# Tuning a minibinder for an archaeal FmdE domain-containing protein

The target is a formylmethanofuran dehydrogenase subunit E (FmdE) domain-containing protein from a Thermoproteota archaeon.

Target sequence: MRERLSLEEAGRFHGHLGPYLTLGYLAGDFAVNFLKPETELDLRATVRVPLRRPYTCFVDGVQCSSRCTMGKLNIEVLEGDGIEVEFRNTKTGKAARLRVRDAVLSAIQRTPDMRSAVEWILARDLEEIFEALVDIQ

Starting binder, a helical minibinder: MERILEEELGMSEEEARRFLRLFRKEAERRGKDDDDMMALLVFYMAYEELGSFDELEKWVEER

Structure prediction before any mutation:
Amino acid sequence: MRERLSLEEAGRFHGHLGPYLTLGYLAGDFAVNFLKPETELDLRATVRVPLRRPYTCFVDGVQCSSRCTMGKLNIEVLEGDGIEVEFRNTKTGKAARLRVRDAVLSAIQRTPDMRSAVEWILARDLEEIFEALVDIQ
Amino acid sequence: MERILEEELGMSEEEARRFLRLFRKEAERRGKDDDDMMALLVFYMAYEELGSFDELEKWVEER
Repeated sequence: MRERLSLEEAGRFHGHLGPYLTLGYLAGDFAVNFLKPETELDLRATVRVPLRRPYTCFVDGVQCSSRCTMGKLNIEVLEGDGIEVEFRNTKTGKAARLRVRDAVLSAIQRTPDMRSAVEWILARDLEEIFEALVDIQ
Repeated sequence: MERILEEELGMSEEEARRFLRLFRKEAERRGKDDDDMMALLVFYMAYEELGSFDELEKWVEER
């Protein structure tokens, strides 16, 4: 039952606290709370993002909150048009897929200041940020 | 949404219907869509924290 990294700690790991890191952090935090992996080895993430900065910063956020990491090989990063991630609890088989809503991506792109973008994201209800699908068989 | 509550979250048919009535009441109070899956899952996690349908209903009704 070790504490997971805070968003602030994720920003220190990443080098700065930006909006895409924050989106990834929120996605992984939701997944841990919803899918309830027993250990850091019992969750797997598949991320789809445009494979260029700043979008790939999402991956660092997912790693920090979910503990799905390249070092444990329980995260996979693939090319995508938008930003989405699937989490699976490997012991229970339960899964959830989250996609960042296009309106959120548009709002971030129109916000030139990183701090303002992060504050705006954190002020949103989670359903304003992500759409979700459960149990992709 | 009822199917997800029954099949993935283990509710009886009666429990799923009660849960959905409470979810939709809360969504209406917040001015939000009553069919959003992410909102449903967030509401489910609130239910888990509160521990019972009775506590969830009190939480919804008293806000």

The target's site combines hydrophobic residues on helices (F30, F34, L126) and strands (L98, A132, V134) with charged ones such as R101, D125 and E127. All structures and binding effects here are computed estimates, untested by experiment.

Each mutant is built from and compared with the working design, the best so far. Replaced residues belong to the binder, and their contact partners to the target.

## K32A/D36E/V42L

In the binder's loop, K32 forms salt bridges with target D125 and E128, and D36 with R101. V42, on helix 3, touches L126. Would this mutant be preferred?

Prediction: No, the starting design binds better. E36 keeps its bridge and L42 adds F30, but A32 loses steady contact, plausibly the costly change.

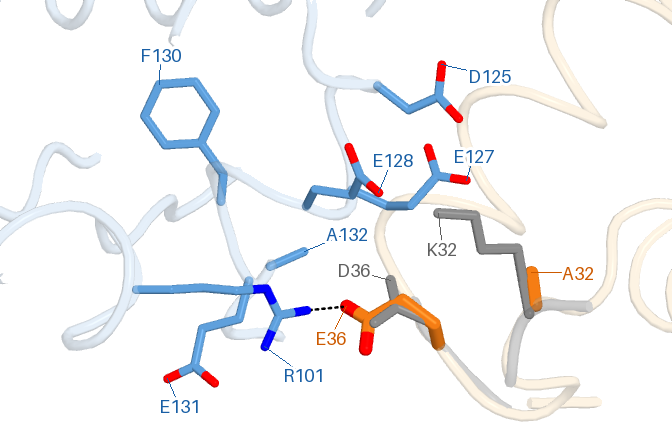
D36E and K32A near target R101, D125 and E128, with old side chains gray, new ones orange and target residues blue. These views use one predicted model apiece and draw its polar contacts as dashes; the description keeps to bonds found in a majority of the models.

## E26D/K32R/M45V

E26 has no steady partner, K32 bridges to D125 and E128, and M45 meets F30, N33 and F34. Is binding better, or not?

Prediction: Better, and this becomes the working design. R32 pairs with E127, V45 retains N33 and F34, and binder M38 gains target F130 and E131. The smaller valine may let helix 3 settle closer, though no replacement is tested alone.

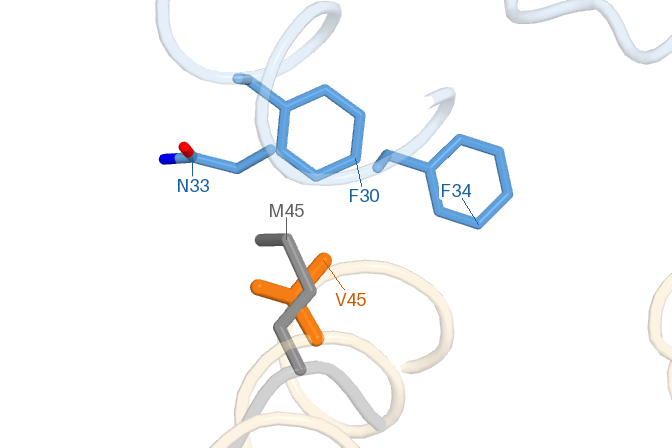
M45V beside target F30, N33 and F34.

## L9H/R32H

L9 rests against F34, and R32 pairs with E127. Does the mutant bind more or less avidly?

Prediction: Less avidly, it seems. H9 still reaches F34, but H32 only grazes E127. Short and mostly neutral, histidine is probably a poor stand-in for arginine.

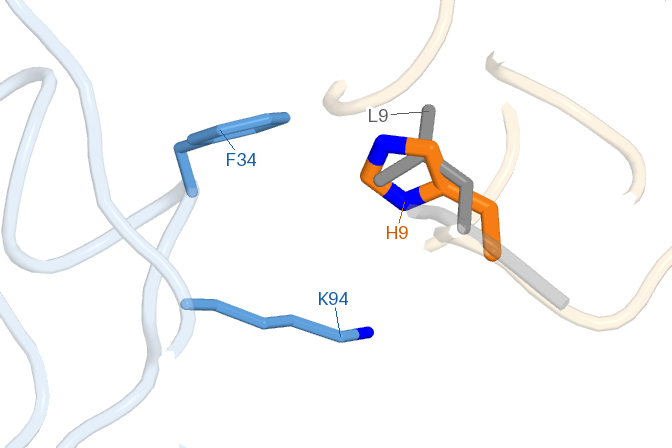
L9H near target F34 and K94.

## M37L/M38D

M37 touches A132 and V134, while M38 nestles among F30, L98, L126 and the stretch F130–A132. Would this mutant be favored?

Prediction: No, the working design binds far better. The mutant has no reliable docked arrangement. Burying aspartate's charge in a largely hydrophobic pocket is the likely problem.

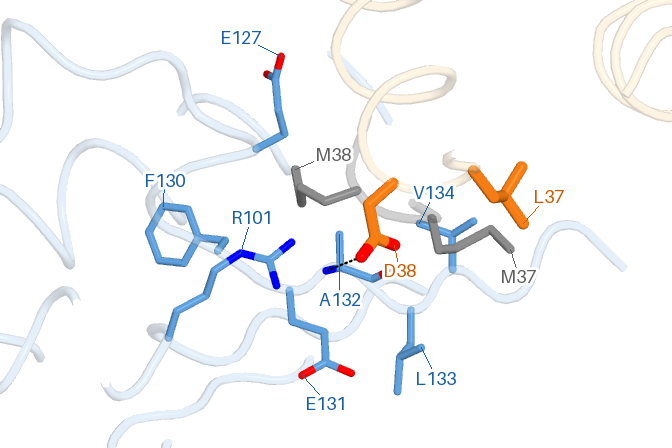
M38D and M37L near target E127 and F130–V134.

## M37K/M38N/Y44H

The same methionines change, along with Y44, which touches F34. Does binding improve?

Prediction: No, it is far worse, and the binder cannot be placed with confidence. All three replacements bring more polar groups to hydrophobic contacts, which probably removes favorable burial.

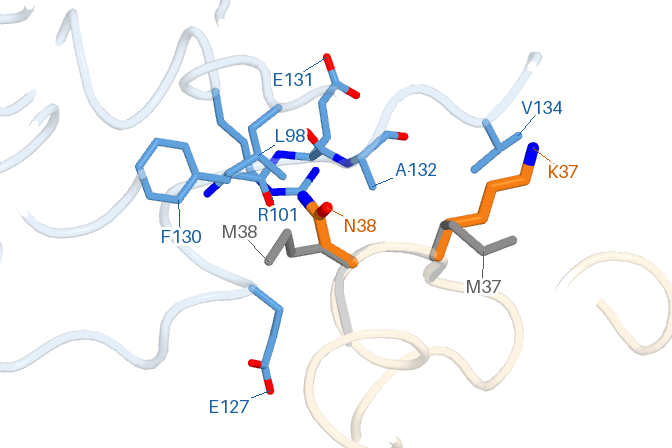
M38N and M37K, overlaid on the earlier pose, near target L98, A132 and V134.

## M38I/A39Y/V45W

M38 occupies its pocket, A39 lies against E127, and V45 meets N33 and F34. Is binding tighter or looser?

Prediction: Far looser, with no dependable bound structure. Branched isoleucine may fit less well than flexible methionine, and the aromatic rings may crowd the interface.

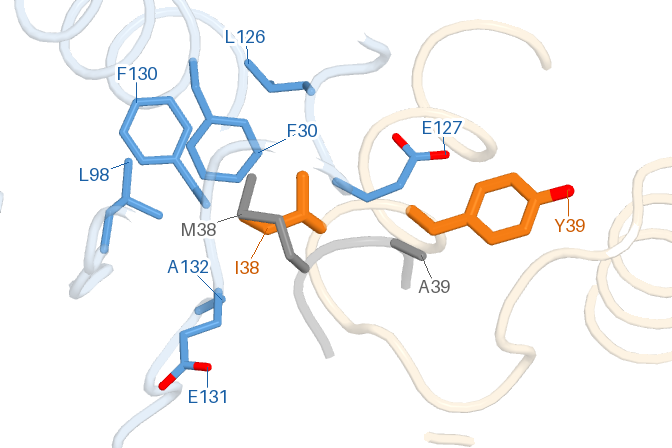
M38I and A39Y near target F30, L98, L126 and E127.

## E8S/A39D/Y44K

E8 touches I136, A39 touches E127, and Y44 touches F34. Would this mutant outdo the working design?

Prediction: No, it binds far worse, and its placement is uncertain. Aspartate could repel E127, while lysine offers F34 no aromatic surface.

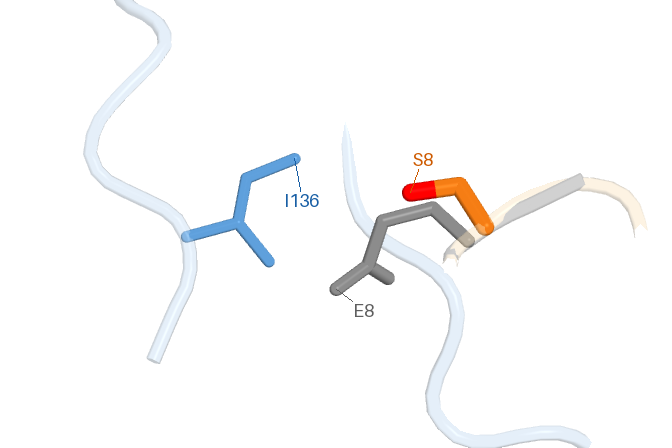
E8S, overlaid on the earlier pose, beside target I136.

## R30Y/L41N/V45M

R30 bridges to D125, L41 lies against F30 and F34, and V45 meets N33 and F34. Is binding better afterward?

Prediction: No, it is much worse, and no convincing complex emerges. Losing a charge pair and setting a polar amide against two phenylalanines could both contribute.

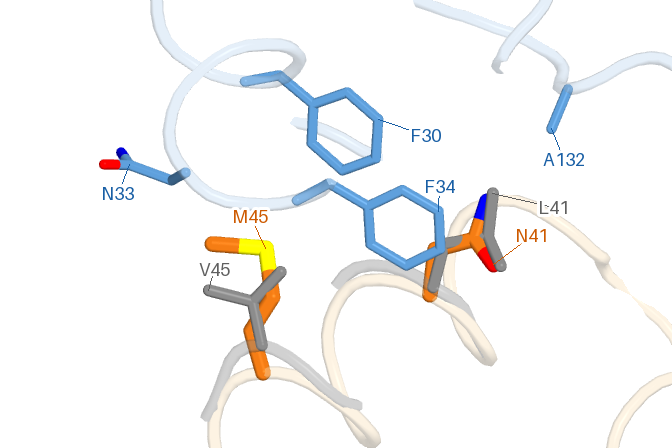
L41N and V45M near target F30, N33 and F34.

## E2R/Y44I/E48Q

E2 has no steady partner, Y44 touches F34, and E48 bridges to target K36. Does avidity rise or fall?

Prediction: It appears to rise, giving a new working design. I44 keeps F34, while Q48 only brushes N33 and K36. Elsewhere, binder V45 gains F30 and binder R63 pairs with D125, perhaps outweighing the lost bridge and the approach of binder D26 to like-charged E127.

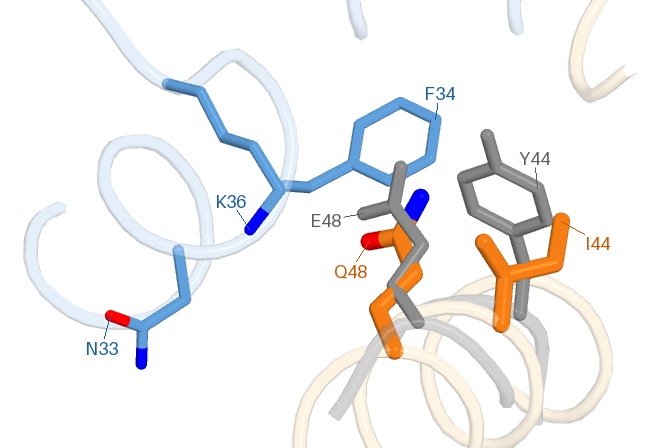
E48Q and Y44I near target N33, F34 and K36.

## R32L/A39K/V42I

R32 and A39 both contact E127, and V42 touches L126. Would this mutant be preferred?

Prediction: No, the working design binds far better. I42 reaches L126 and E127, but L32 and K39 scarcely meet E127. Leucine cannot replace the salt bridge, and lysine may be too large for position 39.

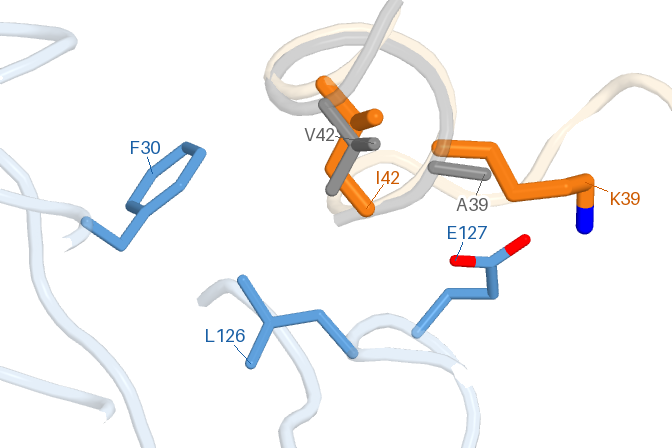
V42I and A39K near target F30, L126 and E127.

## E8M/D36S/F53L

E8 bridges to K94 and touches I136, D36 pairs with R101, and F53 has no steady partner. Is binding better, or not?

Prediction: Not better; about the same, so the working design stays. M8 contacts F34 and I136, while S36 loses R101. A hydrophobic gain may offset an electrostatic loss.

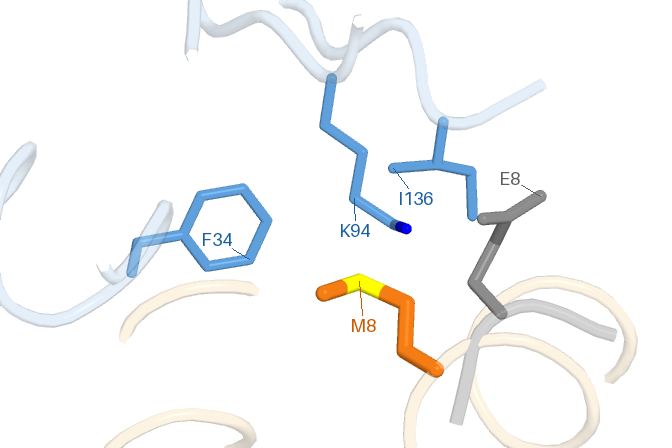
E8M near target F34, K94 and I136.

## R30E/A39K

R30 pairs with D125, and A39 lies against E127. Does the mutant bind more or less avidly?

Prediction: Far less avidly, it seems. K39 does bridge to E127, but E30 brings negative charge near that same residue, and binder R63 loses its bridges. Charge reversal beside this acidic patch is a likely cause.

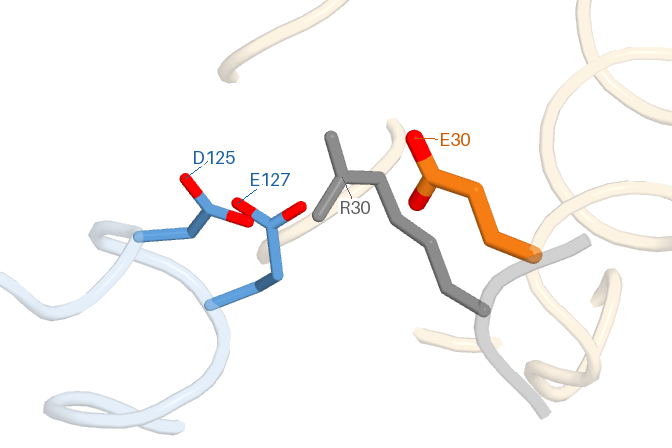
R30E near target D125 and E127.

## R32K/V45M/Q48E

R32 pairs with E127, V45 meets F30, N33 and F34, and Q48 brushes N33 and K36. Would restoring the starting residues be favored?

Prediction: No, the working design binds better. K32 and E48 recover their original bridges and M45 keeps valine's partners, but binder M38 loses E131 and binder I44 loses F34. Snug fit may matter more than extra charge pairs.

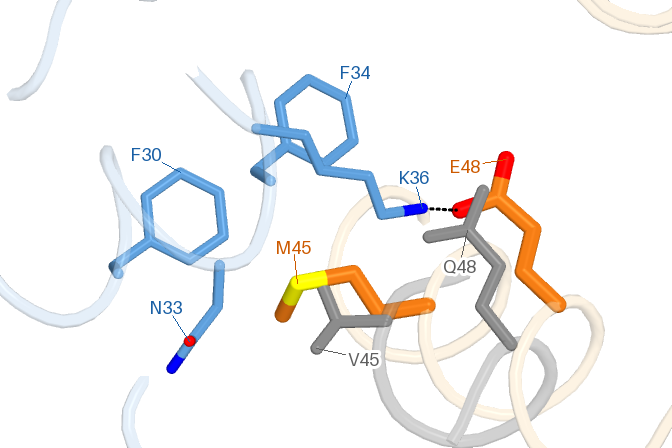
V45M and Q48E near target F30, N33, F34 and K36.

## E8M/R29K

E8 contacts K94 and I136, while R29 has no steady partner. Does binding improve?

Prediction: Yes, and this mutant is carried forward. M8 trades the K94 bridge for F34, and binder I4 and E7 gain I136. Since K29 makes no steady contact, hydrophobic anchoring of helix 1 is the likelier explanation, now with D36 intact.

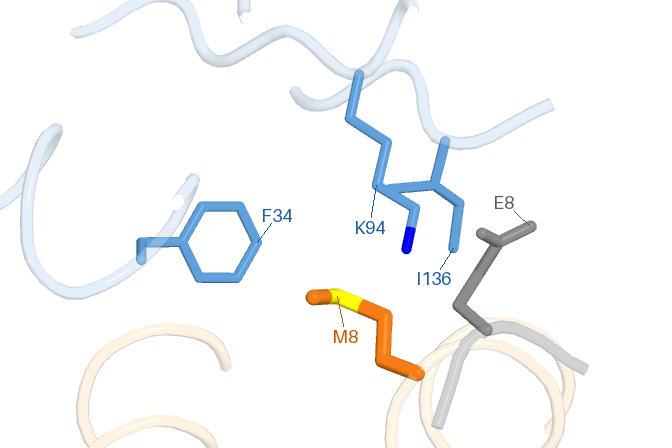
E8M beside target F34, K94 and I136.

## E6I/D36S/L40F

D36 bridges to R101, while E6 and L40 lack steady partners. Is binding stronger or weaker?

Prediction: Far weaker. S36 loses R101, and neither I6 nor F40 finds a partner. The missing bridge may contribute, but serine's earlier appearance in a neutral mutant leaves the size of the drop unexplained.

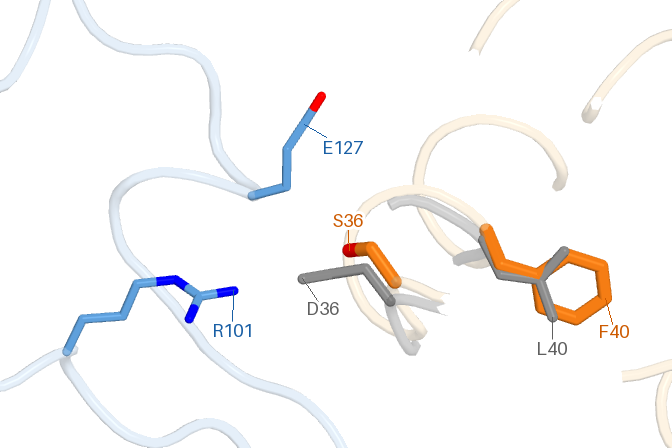
D36S and L40F with target R101 and E127.

## D36S/V42A/E55A

D36 pairs with R101, V42 touches L126, and E55 has no steady partner. Would this mutant be preferred?

Prediction: No, the working design binds far better. The R101 bridge disappears, and A42 leaves L126, only skimming F30. The two losses probably compound.

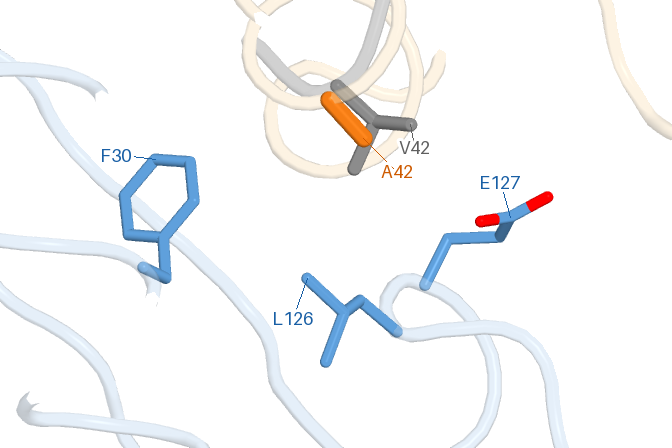
V42A near target F30, L126 and E127.

## D36E/A39I/R63H

D36 pairs with R101, A39 touches E127, and R63 bridges to D125 and E127. Is binding better, or not?

Prediction: Not better; far worse. E36 and I39 keep their partners, but H63 has no steady contact. Lost charge pairing and extra bulk at 39 are both plausible causes.

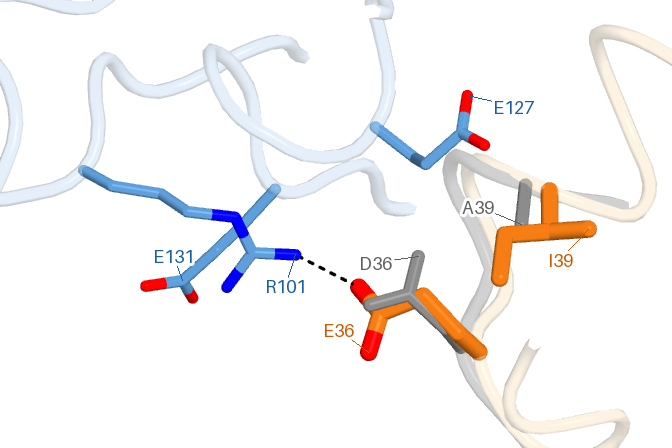
D36E and A39I near target R101, E127 and E131.

## What this target wants

The best design carries E2R/E8M/E26D/R29K/K32R/Y44I/M45V/E48Q. It has a confidently modeled interface and is predicted to bind far better than the start.

Final sequence: MRRILEEMLGMSEEEARRFLRLFRKDAEKRGRDDDDMMALLVFIVAYQELGSFDELEKWVEER

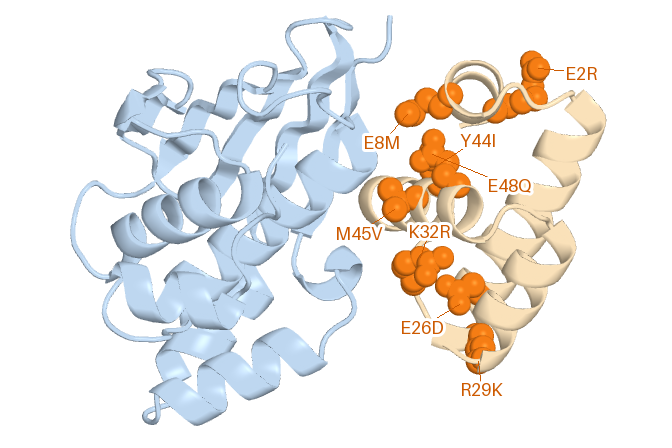
The final complex, with the target pale blue, the binder pale orange and changed side chains as orange spheres.

Because replacements come in groups, each position's preference is an inference. The predictions favor a hydrophobic face on binder helix 3: M38 in the pocket around target F30, L98 and L126, flanked by M37, L41 and V42, with compact valine at 45 and small alanine at 39. Methionine at binder position 8 extends this face to target F34 and I136.

Around that core, they favor binder arginines at 30, 32 and 63 facing target D125 and E127, and aspartate at 36 facing target R101. The bridges to target K36 and K94 appear dispensable. They disfavor polar or charged residues at binder positions 38 and 41, anything larger than alanine at 39, bulk at 45, and removing or reversing the positive charges beside the acidic patch.